# Mutating a minibinder against a molybdopterin synthase sulfur carrier subunit

The site on this target, the molybdopterin synthase sulfur carrier subunit from Chloroflexota, is chemically mixed. Aromatic side chains on its strands lie beside polar loops, so a binder must cover nonpolar surface without stranding groups that need hydrogen bonds. All structures and outcomes here are computed predictions, untested by experiment.

Target sequence: MTNTNPKELVEITIELFGQAQLITNQKEIKLKIPRIANVNDIAKPLADTYSDLVGPVIKQSGAELQSSYIANLNGVSFLSENSFELQDGDHILIFSSQAGG

Starting binder, 81 residues: DPKDRGYVAAFRDANITVTTPDGEKIEAKEAIIYRPEPGEELSAVLVIDPDDQKLVSSEGAKITVNGETYDVDKLHVEAIN

The predicted pose of the binder on its target:
């Protein structure tokens, strides 16, 4: 389907905690997203699949996490609005906290 | 080591005890212990029973899980059953 698209997709696991886990009834969700991505590339497919996340977890745009939510790559790097590189099998932890700053 | 991977240690399905500065002890269903920025004190996000929410504050606590105790400087609490 995307053979003419130069962007490579990788498969990652989204780990959900707290309210997000309750709403989706899922602890882990597998997604295929571009290797070079930002947080919105994660939020959008979640909102498309689990519309009840829009409001409490994802902004009304359907493509942005609420400002109280943090995404963390593999337990070692917090993800910002800037782009980042992913690999197949990466884990992204999504949880609610007050962001520093 | 959670301190070195240290931005995030996440626990669920474990015995998680939160000890408040006043000495109150409550049980958490989930705890995410993380360092918001390199060099900053630890924070935690807790999922607790709604009945216990008034026993915790944002000011910090000791969190004990799997025999290890974390001193966290700031708490964020979700009250979910």
């Amino acid at each position: 389907m995307t053979n003419t698209n130069p962007k490579e997709l990788v498969e990652i696991t989204i780990e959900l905690f707290g309210q997000a886990q309750l709403i989706t009834n899922q602890k882990e969700i597998k997604l295929k997203i571009p290797r070079i991505a930002n947080v919105n590339d994660i939020a959008k497919p979640l909102a498309d699949t689990y519309s009840d996340l829009v409001g409490p977890v994802i902004k009304q745009s359907g493509a942005e996490l609420q400002s109280s939510y943090i995404a963390n790559l593999n337990g070692v790097s917090f993800l910002s609005e800037n782009s980042f590189e992913l690999q197949d099998g990466d884990h992204i932890l999504i949880f609610s906290s007050q962001a520093g700053g | 080591d959670p301190k070195d991977r240290g931005y995030v240690a996440a626990f669920r399905d474990a015995n998680i005890t939160v000890t408040t500065p006043d000495g109150e002890k409550i049980e958490a269903k989930e705890a995410i212990i993380y360092r918001p920025e390199p060099g900053e004190e630890l924070s935690a996000v807790l999922v607790i029973d709604p009945d216990d929410q008034k026993l915790v504050s944002s000011e910090g606590a000791k969190i004990t899980v799997n025999g290890e105790t974390y001193d966290v400087d700031k708490l964020h609490v979700e009250a979910i059953n």

Initially, binder V8, A10, I32 and Y34 cover a patch built around target F17, F78 and F95. Binder R12, E30 and E78 hydrogen-bond to the target backbone, and binder D13 forms a salt bridge with target K27. Each trial mutates the incumbent, the best binder so far, and is compared with it.

## Trial 1: V45L and L75V

The mutations are V45L and L75V, and the predicted hold on the target is looser. Binder V45 rests against target F95 and S96, while binder L75 makes no lasting contact. The variant cannot be placed reliably on the target, so its contacts offer no explanation. The starting design remains the incumbent.

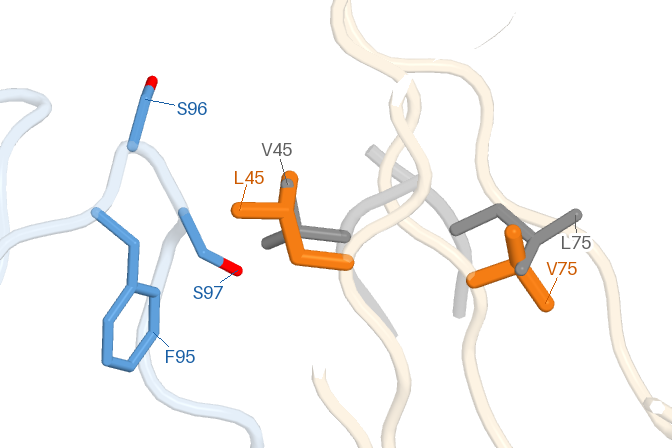
V45L and L75V near target F95, S96 and S97, with old side chains gray, new ones orange and target residues blue. Dashes in these pictures mark polar contacts in a single prediction; only those that persist from model to model count as bonds in the text.

## Trial 2: R12A and I32W

Bearing R12A and I32W, the binder is predicted to bind less strongly, and both are discarded. Binder R12 hydrogen-bonds to the backbone of target L16 and lies against F17 and K27; binder I32 touches target F17 and F95. No dependable complex emerges. Alanine cannot supply arginine's bond, and tryptophan may crowd the aromatic rings.

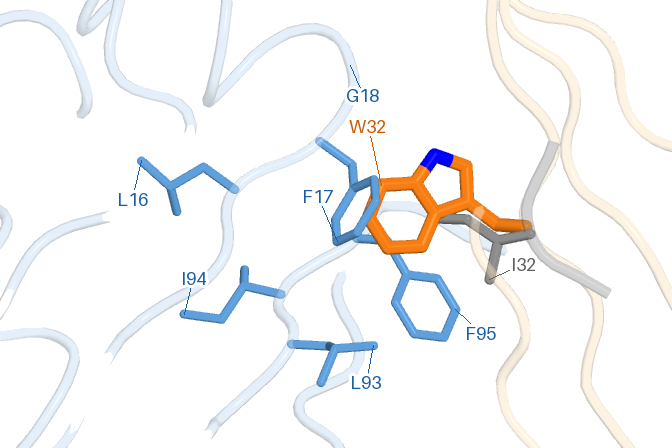
I32W overlaid on the earlier pose, near target F17, L93 and F95.

## Trial 3: A9L and H76N

By the model's reckoning, the A9L/H76N variant is a stronger binder, and it becomes the incumbent. Binder position 9 has no stable contact before or after. Binder H76 lies against target S97 and Q98, the smaller asparagine against Q98 only. Binder R12 gains a hydrogen bond to the target K27 backbone, while binder V8 stops packing against target G75. Neither mutation can be credited separately.

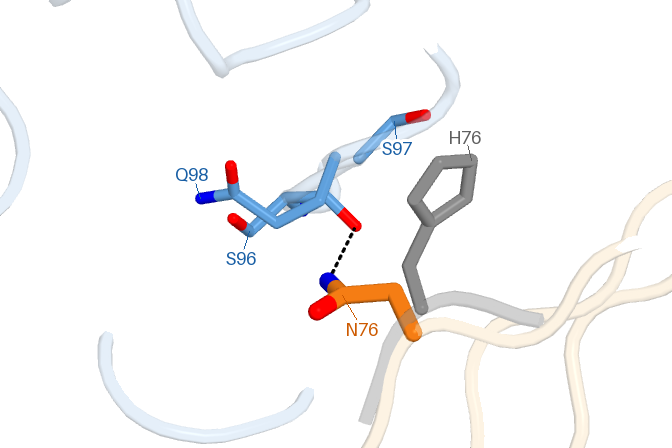
H76N beside target S96, S97 and Q98.

## Trial 4: R12W, D13E and R35D

With R12W, D13E and R35D, the modelled hold is far looser, and the incumbent stays. Binder R12 bonds to the backbone of target L16 and K27, binder D13 pairs with the K27 charge, and binder R35 grazes target F78. The variant's placement is uncertain. Tryptophan probably cannot reproduce arginine's bonds, though the longer acid at 13 or the charge reversal at 35 may contribute.

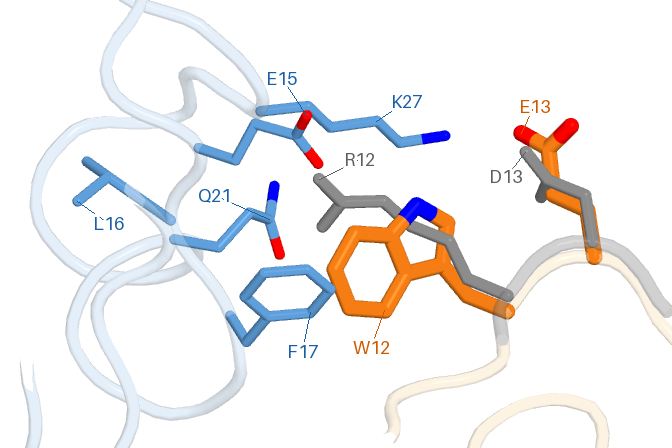
R12W and D13E overlaid on the earlier pose, near target L16, F17 and K27.

## Trial 5: E30L, R35Y and N76H

Carrying E30L, R35Y and N76H, the binder is expected to bind much less strongly, and none is kept. Binder E30 contacts target F17 and hydrogen-bonds to the G18 backbone, which a leucine side chain cannot do. The other mutations alter the binder's light touch on target F78 and restore histidine near target Q98. Without a trustworthy pose, the cause remains open.

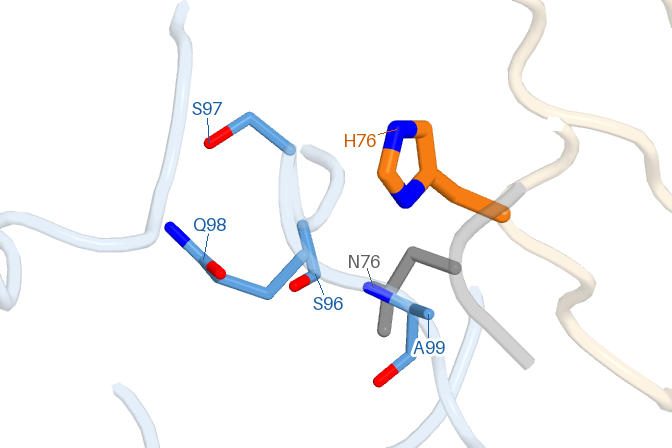
N76H beside target S96, S97, Q98 and A99.

## Trial 6: G6Q and I32L

The model rates the G6Q/I32L variant a far weaker binder, so the incumbent stands. Binder G6 brushes target V76 and F78, and binder I32 meets target F17 and F95. No clear binding arrangement results. Leucine branches farther from the backbone than isoleucine and may fit these rings poorly, but glutamine could also disturb the binder loop.

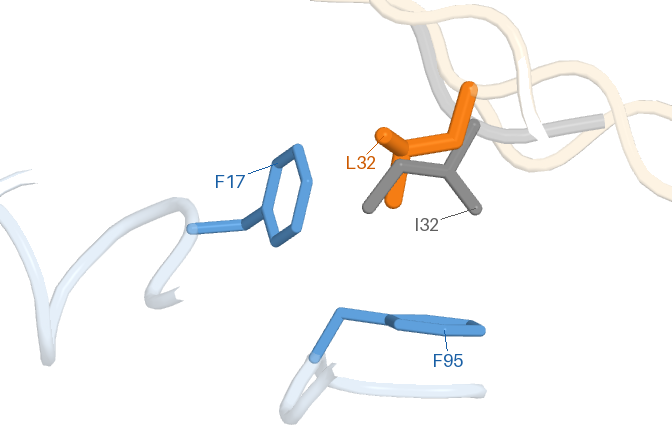
I32L beside target F17 and F95.

## Trial 7: A14E and L75V

The mutations are A14E and L75V, and the computed hold is tighter; both are adopted. Neither binder position contacts the target consistently, before or after. Binder N76, next to the new valine, gains a hydrogen bond to the target S97 backbone, suggesting an indirect effect. L75V is evidently tolerable here, despite its part in trial 1.

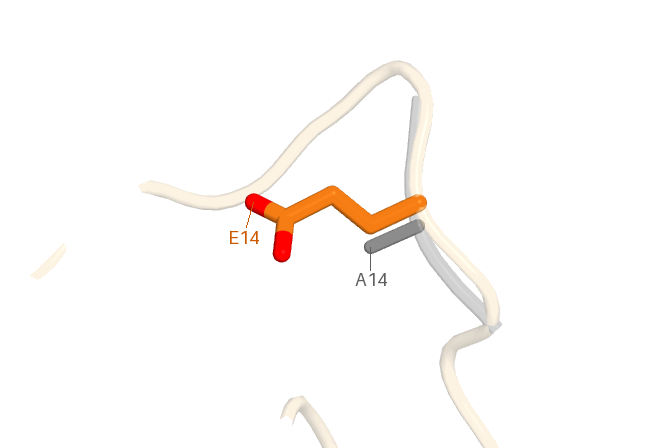
A14E, with no target residue close enough to draw.

## Trial 8: G6P and Y7F

Bearing G6P and Y7F, the binder is predicted to bind more strongly and replaces the incumbent. Binder G6 only skims target G75, V76 and F78, whereas proline packs against F78. Its ring offers nonpolar surface and may stiffen the loop. Binder position 7 stays marginal, losing a faint contact with target V76. Proline is the plausible contributor, but it is not tested alone.

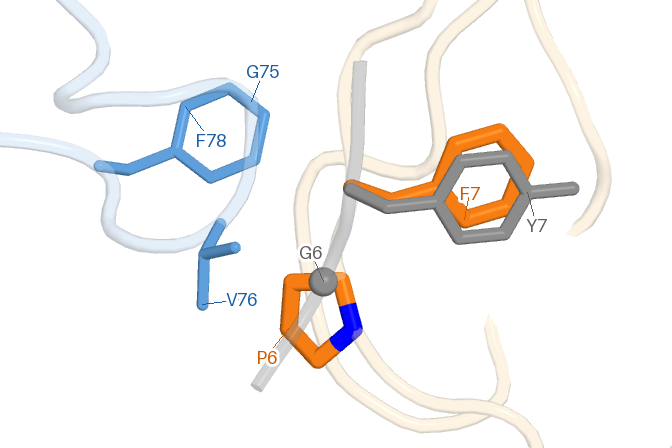
G6P and Y7F near target G75, V76 and F78.

## Trial 9: V45L and D71E

By the model's estimate, the V45L/D71E variant is a stronger binder, and both mutations carry forward. Like valine, binder L45 only grazes target F95 and S96, and binder position 71 has no stable contact. Elsewhere, binder N76 gains a hydrogen bond to target S96, and binder E78 settles against target Q19. Both mutations from trial 1 now belong to the incumbent, suggesting that their effects depend on the surrounding sequence.

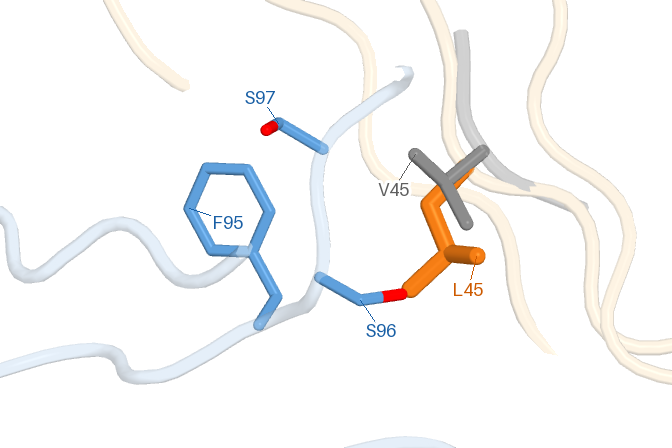
V45L beside target F95, S96 and S97.

## Trial 10: P2L and D22S

With P2L and D22S, the predicted hold is far looser, and the pair is dropped. Both sit in binder loops and make no sustained target contact in either form. The contacts do not explain this result.

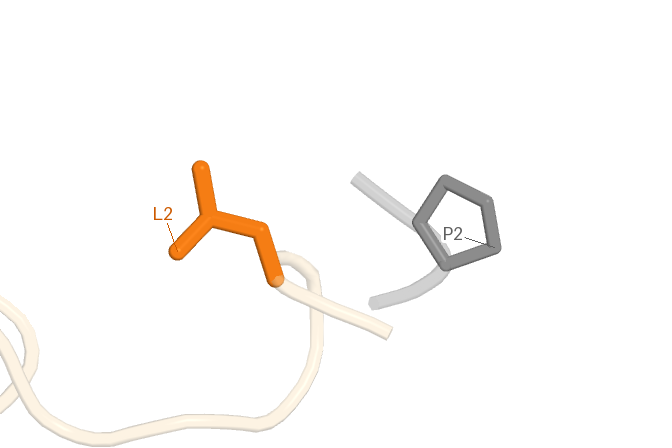
P2L with the old binder overlaid on the new pose and no target residue close enough to draw.

## Trial 11: P21K, I32V and Q53A

Carrying P21K, I32V and Q53A, the binder is expected to bind more strongly and becomes the incumbent. Binder V32 retains isoleucine's contacts with target F17 and F95, so a smaller side chain with the same branching appears sufficient. Binder positions 21 and 53 stay out of the interface, while binder N76 gains a bond to the target S96 backbone. The three contributions cannot be separated.

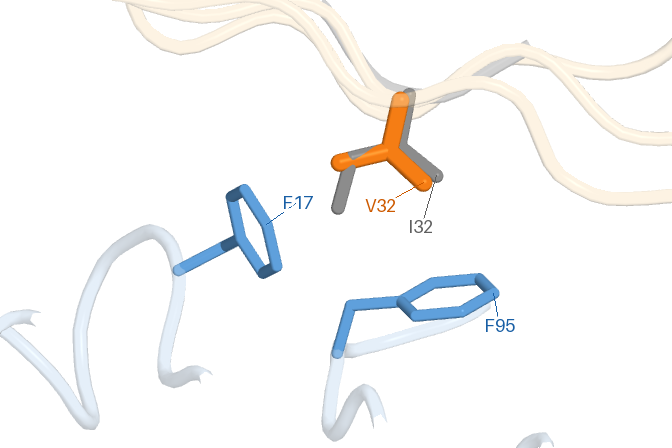
I32V beside target F17 and F95.

## Trial 12: F7Y, R12Y and I80P

The model rates the F7Y/R12Y/I80P variant a much weaker binder, and it is set aside. Binder Y12 still lies against target F17 and K27 but lacks arginine's backbone bonds to L16 and K27. Binder P80 keeps target L22 and loses G18, while position 7 remains peripheral. Target F17 gains contact with binder L45 but loses binder E30. The missing hydrogen bonds are a likely cost.

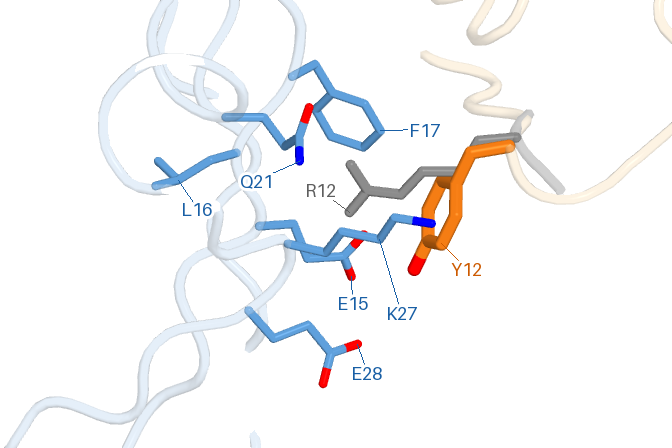
R12Y near target L16, F17 and K27.

## Trial 13: V8Y and N76L

The mutations are V8Y and N76L, and the modelled hold is far looser; neither is retained. Binder V8 nestles against target N72, F78 and F95 and forms a backbone-to-backbone bond with G75. Binder N76 hydrogen-bonds to target S96 and Q98. The variant has no reliable pose. Tyrosine may be too bulky, and leucine's side chain cannot form hydrogen bonds.

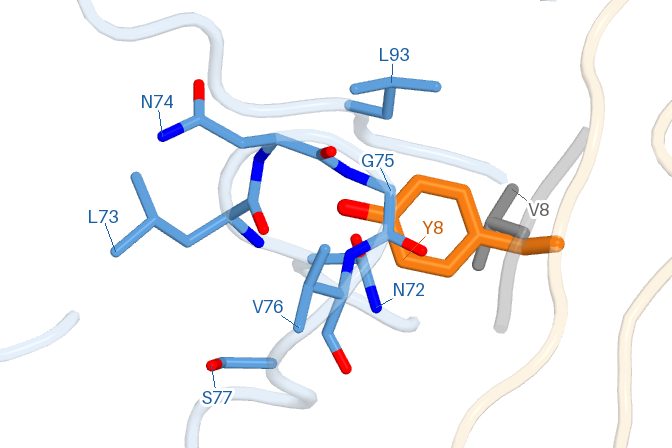
V8Y overlaid on the earlier pose, near target N72, G75 and V76.

## Trial 14: R12E and P36V

Bearing R12E and P36V, the binder is predicted to bind much less strongly, leaving the incumbent in place. No convincing complex forms. Glutamate cannot replace binder R12 as a donor to the backbone of target L16 and K27. Binder P36 only brushes target F78, although its replacement could alter the loop.

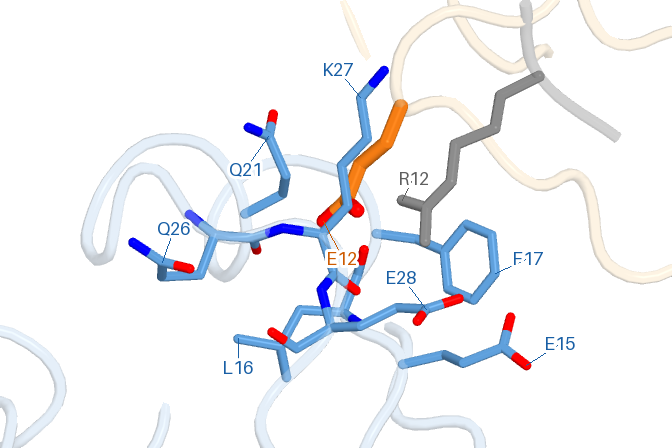
R12E overlaid on the earlier pose, near target E15, L16, F17 and K27.

## Trial 15: V8S and L45I

By the model's reckoning, the V8S/L45I variant is a far weaker binder, and it is discarded. Its position on the target is unresolved. Serine removes much of the nonpolar surface that binder V8 presents to target F78 and F95. That seems more consequential than reshaping binder L45, which lightly touches target F17, F95 and S96.

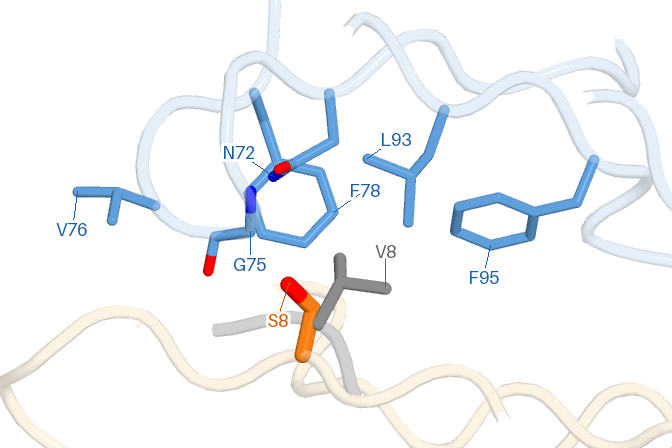
V8S overlaid on the earlier pose, near target N72, F78 and F95.

## Trial 16: V8S and N76S

With V8S and N76S, the computed hold is far looser, and the incumbent is unchanged. Again no reliable complex appears. Binder S76 may be too short to reproduce asparagine's bonds to target S96 and Q98. V8S recurs with a different partner, which implicates lost nonpolar packing without isolating it.

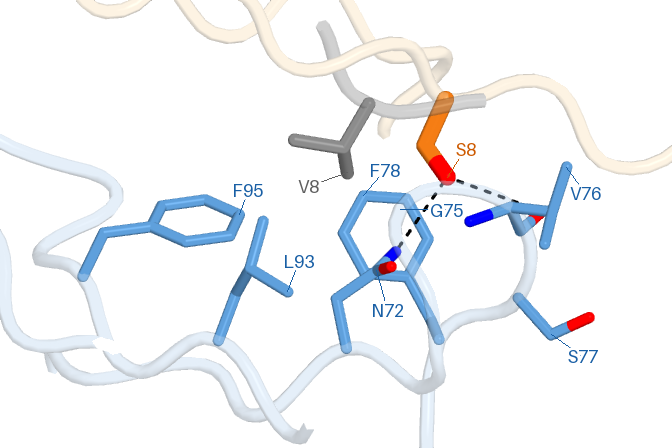
V8S near target N72, G75, F78 and F95.

## Trial 17: R12V and L45V

Carrying R12V and L45V, the binder is expected to bind much less strongly, and both are rejected. Binder V12 keeps target F17 but loses both backbone bonds and the contact with K27; binder V45 remains marginal. Binder E30 also leaves target F17, N76 loses a bond to target S96, and I80 leaves target L22, although E78 gains contact with target G18. Nonpolar contact at position 12 seems a poor substitute for arginine's bonds.

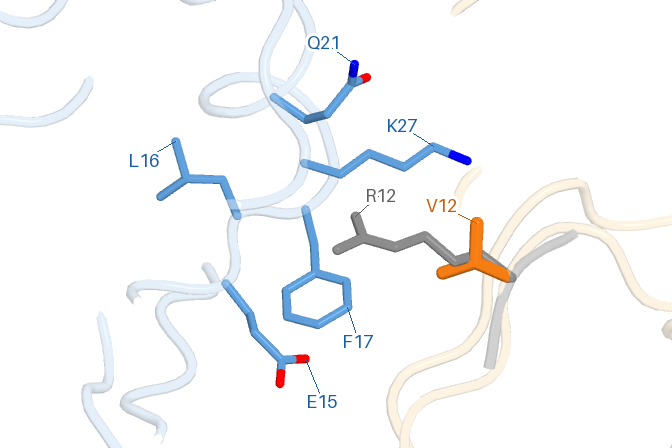
R12V near target L16, F17 and K27.

## Trial 18: N76T and I80N

The model rates the N76T/I80N variant a weaker binder, and it is not adopted. Binder T76 still packs against target S97 and Q98 and bonds to the Q98 backbone, but exchanges the S96 bonds for one to the A99 backbone. Binder I80 covers target G18 and L22, whereas polar asparagine only grazes L22. Either loss may outweigh the contact that binder V8 regains with target G75.

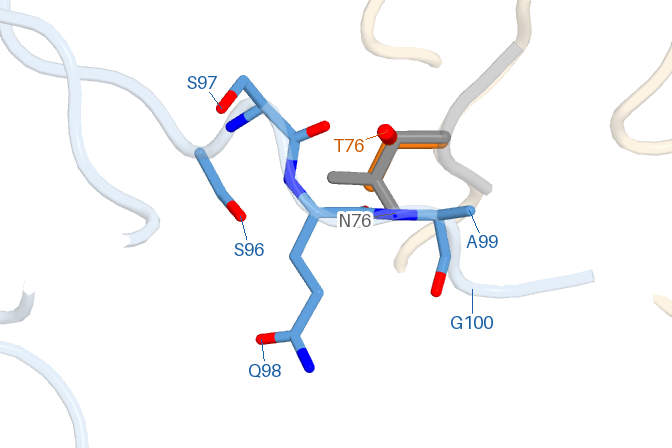
N76T beside target S96, S97, Q98 and A99.

## The resulting design

The best design comes from trial 11 and carries G6P, Y7F, A9L, A14E, P21K, I32V, V45L, Q53A, D71E, L75V and H76N. It is predicted to bind far more strongly than the starting design, with a confidently modelled interface.

Final sequence: DPKDRPFVLAFRDENITVTTKDGEKIEAKEAVIYRPEPGEELSALLVIDPDDAKLVSSEGAKITVNGETYEVDKVNVEAIN

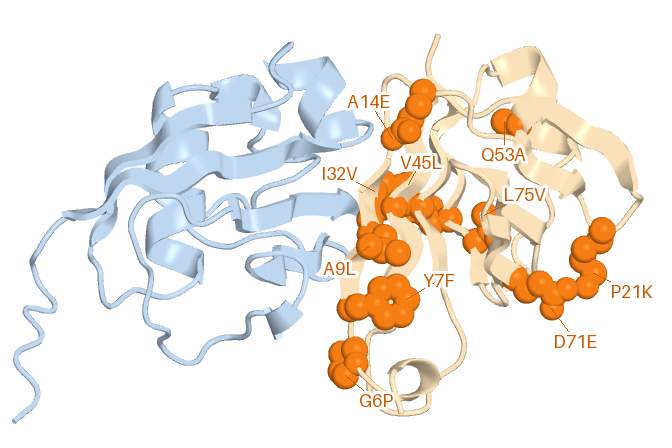
The final complex, with the target pale blue, the binder pale orange and side chains that differ from the start as orange spheres.

## What this target wants from a binder

The predictions favor compact nonpolar side chains over target F17, F78 and F95: binder P6, V8, A10 and V32, supported by the aromatic Y34. Binder I80 extends this cover to target G18 and L22.

Around that patch, they favor hydrogen-bonding side chains. Binder R12 engages the backbone of target L16 and K27, and binder N76 engages target S96 and Q98. Binder E30 and E78 meet the backbone of target G18 and Q19, respectively, while binder D13 supplies an acid for target K27.

Every trial combines mutations, so individual preferences remain inferences. With that limit, the predictions argue against replacing binder R12, placing serine or tyrosine at 8, leucine or tryptophan at 32, or proline or asparagine at 80, and giving up asparagine at 76. Binder positions outside the interface also call for care, since mutations there accompany both predicted gains and a large predicted loss.